# Side-chain swaps in a minibinder against the phenol 2-monooxygenase P2 subunit

The target was the phenol 2-monooxygenase P2 subunit from Gammaproteobacteria.

Target sequence: MSDSKVFMIFQDTADARPFIDALAQENPAATVIHQPGLVRFEAMGELGITRNVVEELAGRDIDLQELHLTLISLSGNIDEDDDYFRVTRH

Starting binder sequence: SKYYYNPIGLNVLILPRFLSPENIDIAVNILKRELDDFGIDFPKKDIKALLKEYAKDIKEALREAGGSPKKYQREFNEILIDWLEEYEREHQ

Folding the sequences together gives this model.
């Protein structure tokens, strides 16, 4: 259980910014690692975002499937619908 | 019931555009860190060889997934786990 880390890695681009900011806001216990051209989020057990928060940060309507255009990689069980996206362990 | 040694814990996905020659070292670094986190000591050179060898199978898995990230992730991990199991048998 203590080894149940998940991650999400984004290209650090303007298109990714609302998703990156939403992840930071909704997952305050997550570790954020900045590397050249990318942003890595790590957390124990879960990382997730909701469409409502992403839309508030972007200032426009958002289809959460747009996150896949900016994503590099993830680890964990994908749990998604139109209103949220998360990766979980276990 | 049958328990597999490590397959459920290793549940990683790399988007196919990062398996290109231009991006493959990024993908190798991501996999190296994930494997290290699971206690699997695997040299970057061998990870890179895996990704290159199975790149065609991985792209076909994406095509067969029909835009489903869950199905693509499952097929990606099945390929990776099969290769890791073969590697462990050869290096026992």
């Amino acid at each position: 259980m203590s080894d149940s880390k998940v991650f999400m890695i984004f290209q650090d681009t303007a298109d990714a910014r609302p998703f990156i900011d939403a992840l930071a806001q909704e997952n305050p216990a997550a570790t954020v690692i900045h590397q050249p051209g990318l942003v890595r989020f790590e957390a124990m057990g879960e990382l997730g975002i909701t469409r409502n928060v992403v839309e508030e940060l972007a200032g426009r309507d958002i289809d959460l499937q747009e996150l896949h255009l900016t994503l590099i990689s993830l680890s964990g069980n994908i749990d998604e619908d139109d209103d949220y996206f998360r990766v979980t362990r276990h | 019931s049958k328990y597999y040694y490590n397959p459920i814990g290793l549940n990683v996905l790399i988007l196919p555009r990062f398996l290109s020659p231009e991006n493959i070292d990024i993908a190798v670094n991501i996999l190296k860190r994930e494997l290290d986190d699971f206690g699997i000591d695997f040299p970057k050179k061998d990870i890179k060889a895996l990704l290159k060898e199975y790149a065609k199978d991985i792209k076909e898995a994406l095509r067969e997934a029909g835009g489903s990230p869950k199905k693509y992730q499952r097929e990606f991990n099945e390929i990776l786990i099969d290769w890791l199991e073969e590697y462990e048998r050869e290096h026992q």

All structures and binding outcomes described here were computed, and none was measured.

## K70R

The binder swap K70R was strongly disfavored by the calculation relative to the reference, meaning the best design so far, initially the starting sequence. K70, in helix 3, had rested against target I78, whereas the arginine variant could not be placed reliably on the target. The charge was conserved, so the bulkier guanidinium group may have fitted poorly, but the contacts did not establish a cause.

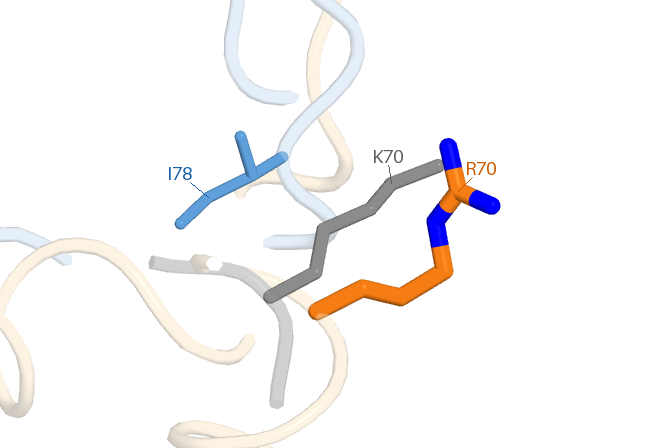
K70R near target I78, with the variant laid onto the reference pose, the old side chain in gray, the new one in orange and the target residue in blue. Here and below, any dashes link polar atoms that lie close in one sampled model; some don't hold up in repeat predictions, and the text doesn't count them.

## R33E

With R33E, in helix 1, the modelled interaction got weaker. Binder R33 had formed a salt bridge with target E42 while lying against the like-charged target R40. Glutamate reversed this arrangement, pairing with R40 and sitting close to E42, and binder D37 gained a contact with target S2. The new pairing apparently did not compensate for arginine's salt bridge and packing.

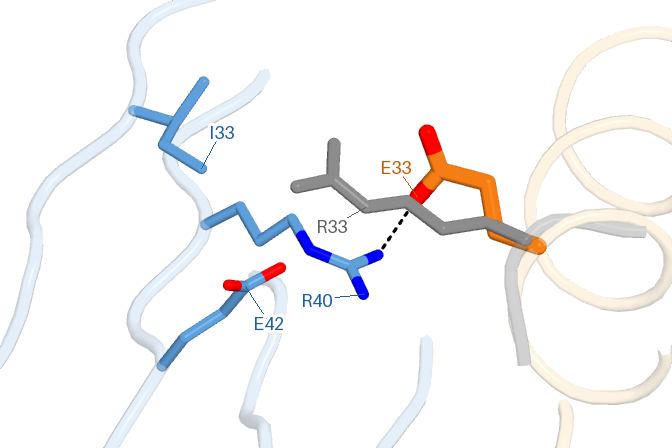
R33E with target I33, R40 and E42.

## L10R

The loop variant L10R was a poorer predicted binder. Leucine had made no persistent target contact. Arginine lay against target D3 and R89 and hydrogen-bonded to the D3 backbone, while its own backbone bonded to R89. However, it also brought positive charge close to R89, and binder E34 exchanged its bonds to target S75 and R89 for a salt bridge with target R40. Repulsion and rearrangement may have outweighed the added contacts.

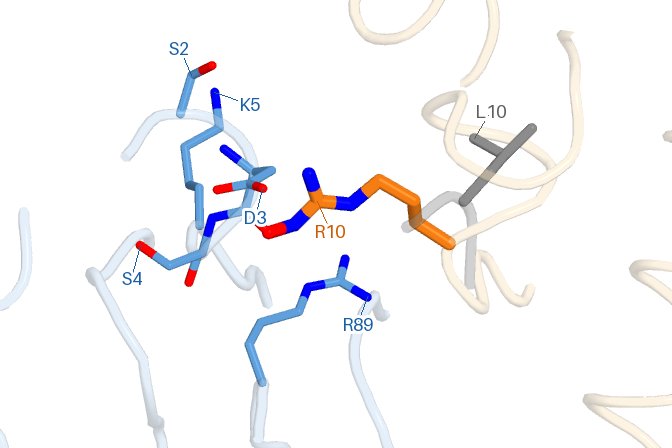
L10R with target S2, D3, S4, K5 and R89.

## Q73Y

The calculation heavily disfavored Q73Y, in helix 3. Binder Q73 had hydrogen-bonded to the backbone of target G76 and leaned on target I78. With tyrosine, no dependable binding geometry emerged, plausibly because a rigid aromatic ring could not reproduce the slender amide's approach to that backbone.

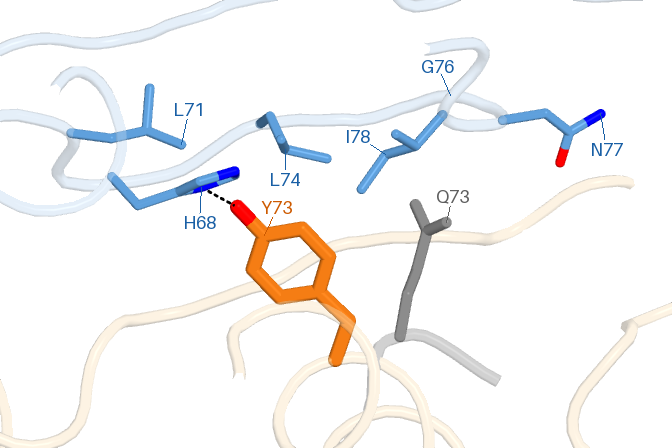
Q73Y with target H68, L71, L74, G76, N77 and I78.

## I30T

I30T made the modelled interaction much weaker. From helix 1, binder I30 had nestled against target F7, I9 and S73, a largely nonpolar patch of strand residues. The threonine variant's position on the target was uncertain. A smaller side chain bearing a hydroxyl probably covered this patch poorly.

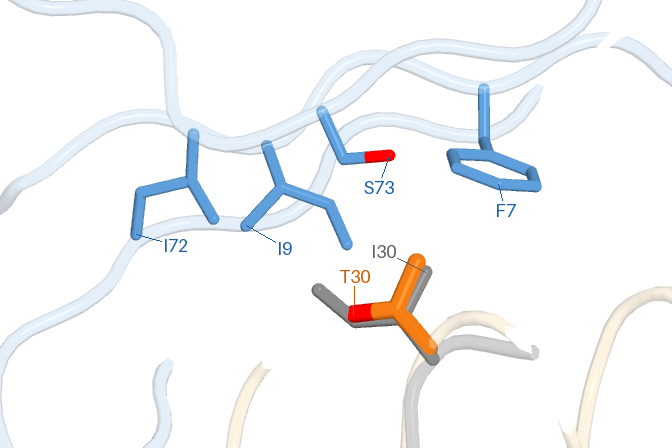
I30T with target F7, I9, I72 and S73.

## D37E

Lengthening an acidic side chain in helix 1, through D37E, gave a poorer predicted binder. Aspartate and glutamate both formed a salt bridge with target K5, so the contacts did not explain the difference. Holding the more flexible glutamate in place may have cost more.

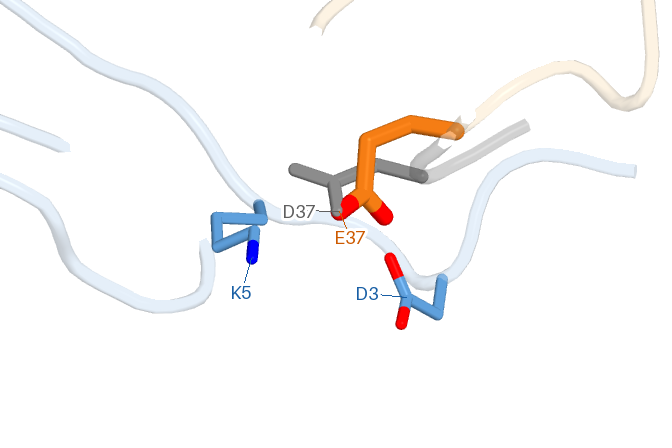
D37E with target D3 and K5.

## I30S

The I30S variant was a far poorer predicted binder. Serine still touched target F7 but lost isoleucine's contacts with target I9 and S73. Together with I30T, this suggested that the position needed hydrophobic bulk, which neither small polar residue supplied.

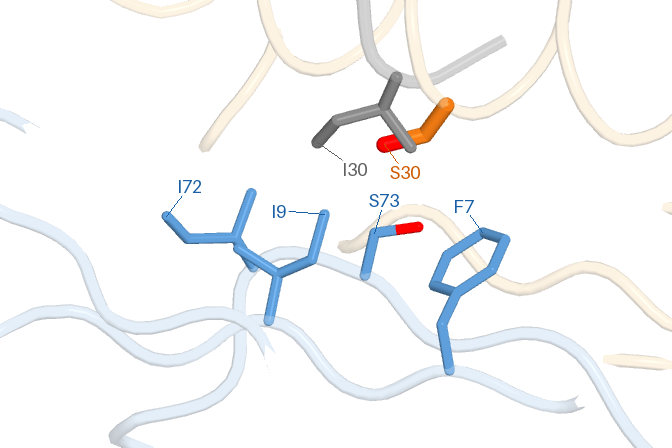
I30S with target F7, I9, I72 and S73.

## R17Q

R17Q left the modelled interaction about as strong as before, and the reference was retained. Binder R17 had reached from a loop to hydrogen-bond with the backbone of target H68, L69 and L71, whereas glutamine only grazed L71. Those bonds may have offered little net gain over bonds to water.

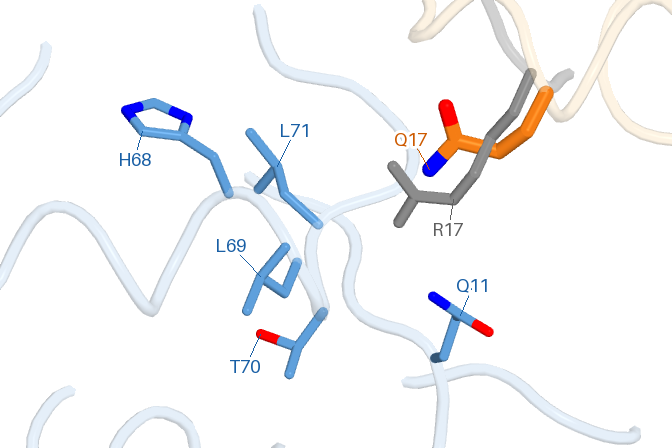
R17Q with target Q11, H68, L69, T70 and L71.

## L62Y

The helix 2 swap L62Y was strongly favored by the calculation, and this variant became the reference. Neither leucine nor tyrosine contacted the target consistently, so direct contacts did not account for the gain. The larger ring might have improved packing within the binder and steadied its binding surface, although this remained conjecture.

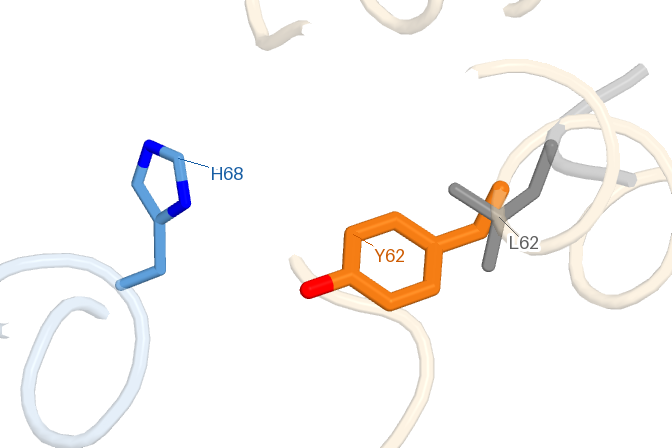
L62Y with target H68.

## P69L

Adding P69L to the L62Y reference gave a better predicted binder, and both swaps were carried forward. In helix 3, proline had lain against target H68 and E80. Leucine kept the H68 contact and reached target F85 in place of E80, while binder L15 gained packing against target I72. The longer nonpolar side chain probably suited the aromatic F85, though removing proline's backbone constraint could also have contributed.

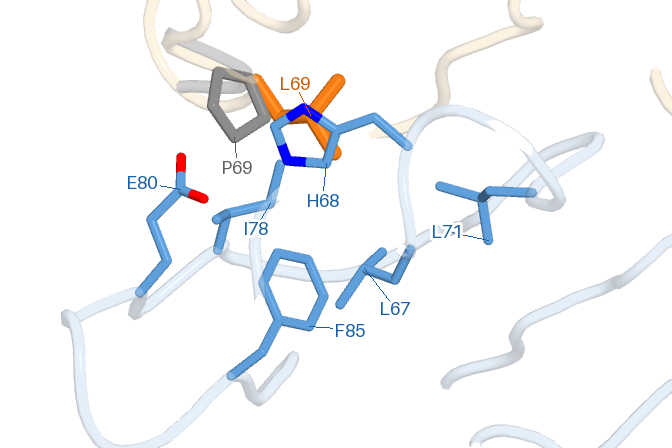
P69L with target L67, H68, L71, I78, E80 and F85.

## R17N

The calculation neither favored nor disfavored R17N relative to the L62Y/P69L reference, which was kept. Binder R17 had hydrogen-bonded to target Q11 as well as the backbone of target H68, L69 and L71. Asparagine maintained no contact at all. As with R17Q, a well-connected arginine appeared to be dispensable.

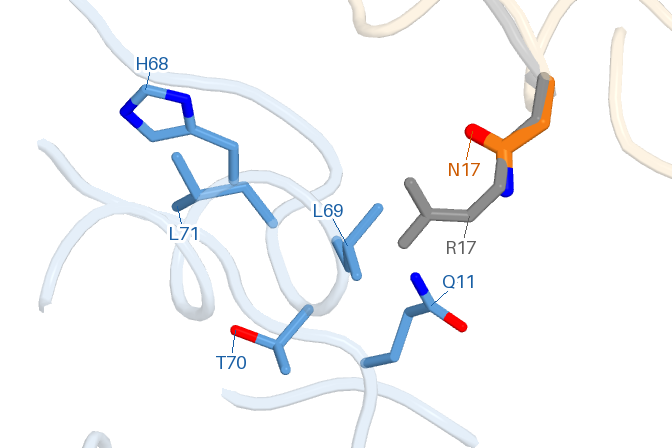
R17N with target Q11, H68, L69, T70 and L71.

## F38Y

F38Y, in helix 1, produced a comparable predicted binder and was not adopted. Phenylalanine had only brushed target M1 and R89, while tyrosine formed a hydrogen bond to R89. The new bond may have done little more than repay the cost of taking water away from its partners.

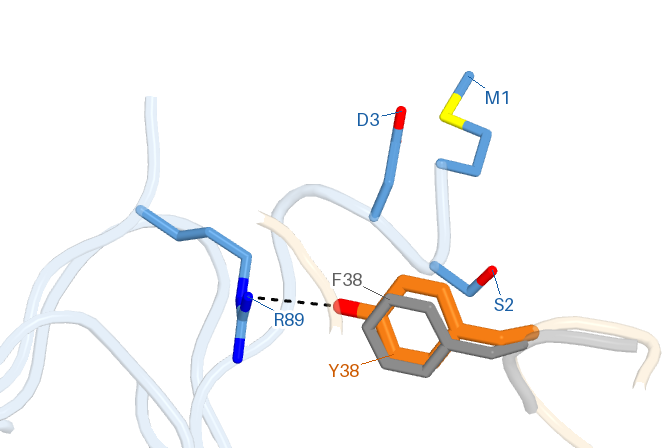
F38Y with target M1, S2, D3 and R89.

## N11V

The modelled interaction was essentially unchanged by the loop swap N11V, so the reference stood. Valine lost asparagine's hydrogen bond to target N77, but preserved both the packing and the backbone-to-backbone hydrogen bond with target G76. The contribution of this position therefore seemed not to depend on the side-chain amide.

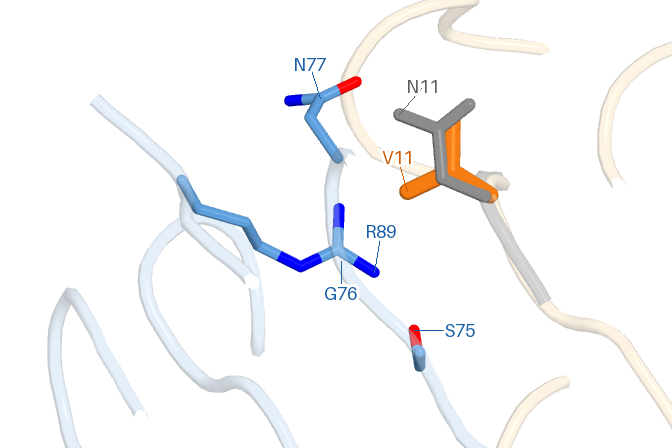
N11V with target S75, G76, N77 and R89.

## G9E

G9E made little difference to predicted binding and was not carried forward. With either residue, the binder's loop backbone hydrogen-bonded to target R89. The added carboxylate formed no salt bridge with that arginine, and binder E34 lost its hydrogen bond to target S75. Placing an opposite charge nearby was evidently not enough to create an ion pair.

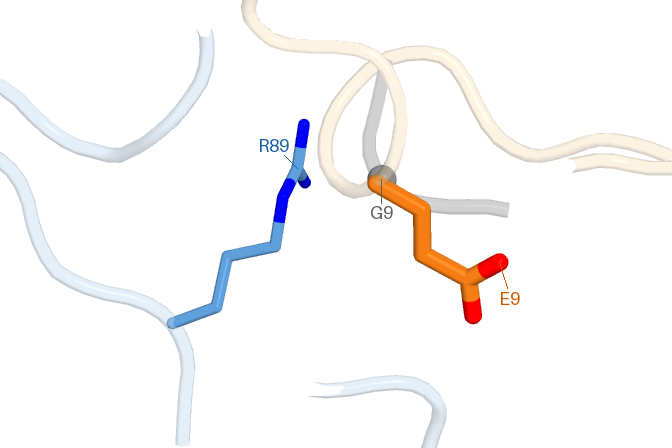
G9E with target R89.

## L13S

With L13S, in the binder's strand, the modelled interaction became far weaker. Leucine had lain against target L74, with its backbone hydrogen-bonded to target S73 and L74. Serine held none of these contacts, and the binder shifted, losing the bonds from its G9 to target R89 and from its R17 to target H68. Because serine has the same backbone groups, the nonpolar side chain had probably held the strand in position for pairing.

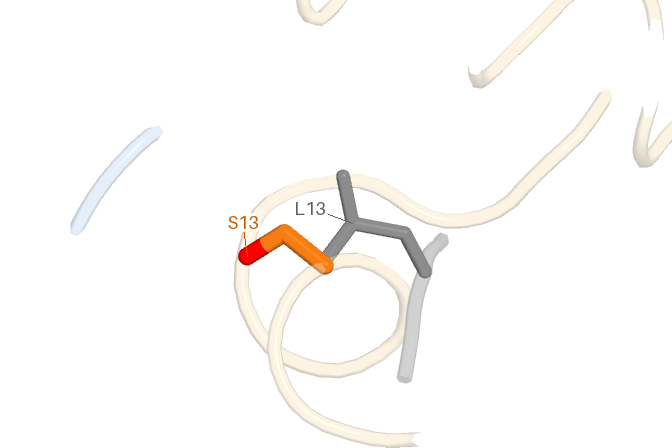
L13S, with the reference binder laid onto the variant's pose.

## K70Y

The K70Y variant was about equal to the reference as a predicted binder and did not replace it. Lysine's contact with target I78 gave way to a hydrogen bond from the binder backbone to target E80. Positive charge thus seemed unnecessary here, and bulk alone was an unlikely explanation for K70R, although that swap had been made before L62Y/P69L.

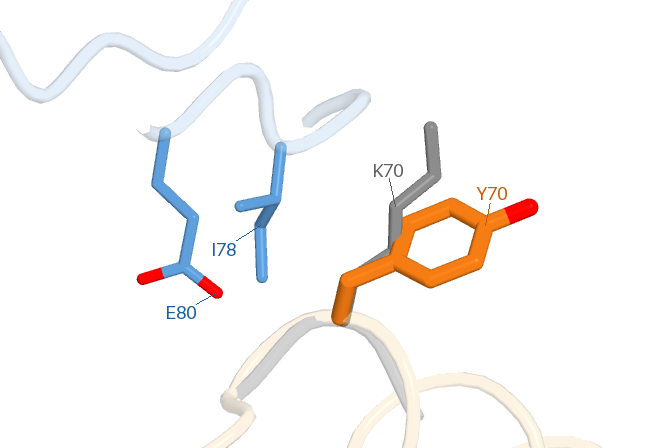
K70Y with target I78 and E80.

## G39K

The calculation was indifferent to G39K, and the reference was kept. Neither glycine nor lysine at this loop position made lasting contact with the target, consistent with a site where an added charge had little influence on the interface.

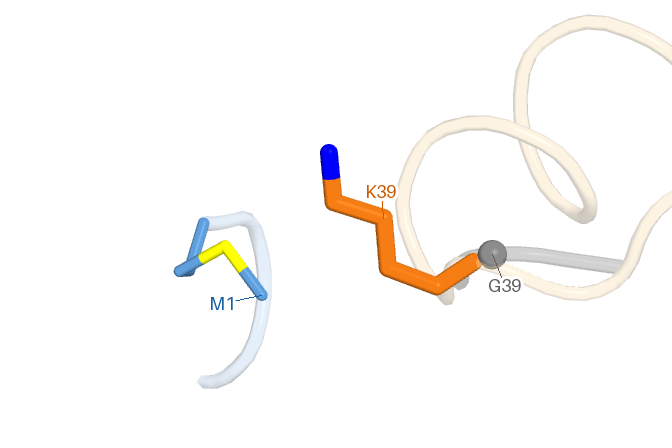
G39K with target M1.

## L62Y/P69L and the target's predicted preferences

The best design overall carried L62Y/P69L. It was a far better predicted binder than the starting sequence, and its interface was modelled with confidence.

Final binder sequence: SKYYYNPIGLNVLILPRFLSPENIDIAVNILKRELDDFGIDFPKKDIKALLKEYAKDIKEAYREAGGSLKKYQREFNEILIDWLEEYEREHQ

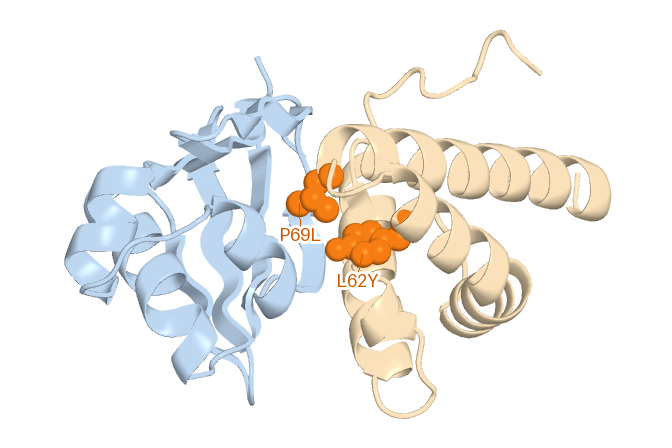
The whole final complex, with the target in pale blue, the binder in pale orange and the L62Y/P69L side chains as orange spheres.

The predictions favored a binder that paired its backbone with the target stretch from I72 to G76, through binder positions 11, 13 and 15, and supported that pairing with nonpolar side chains. The clearest preferences were for leucine at binder position 13 against target L74, and isoleucine at binder position 30 against target F7 and I9. Leucine was preferred to proline at binder position 69, beside target H68 and F85, and tyrosine to leucine at 62, apparently for an indirect reason.

Among polar residues, the calculation favored binder Q73 at the backbone of target G76, binder R33 opposite target E42, and the short binder D37 opposite target K5. Binder positions 9, 11, 17, 38 and 39 tolerated the swaps tried, and 70 accepted tyrosine. The predictions argued against small polar residues at binder positions 13 and 30, tyrosine at 73, glutamate at 33 or 37, and arginine at 10 or 70.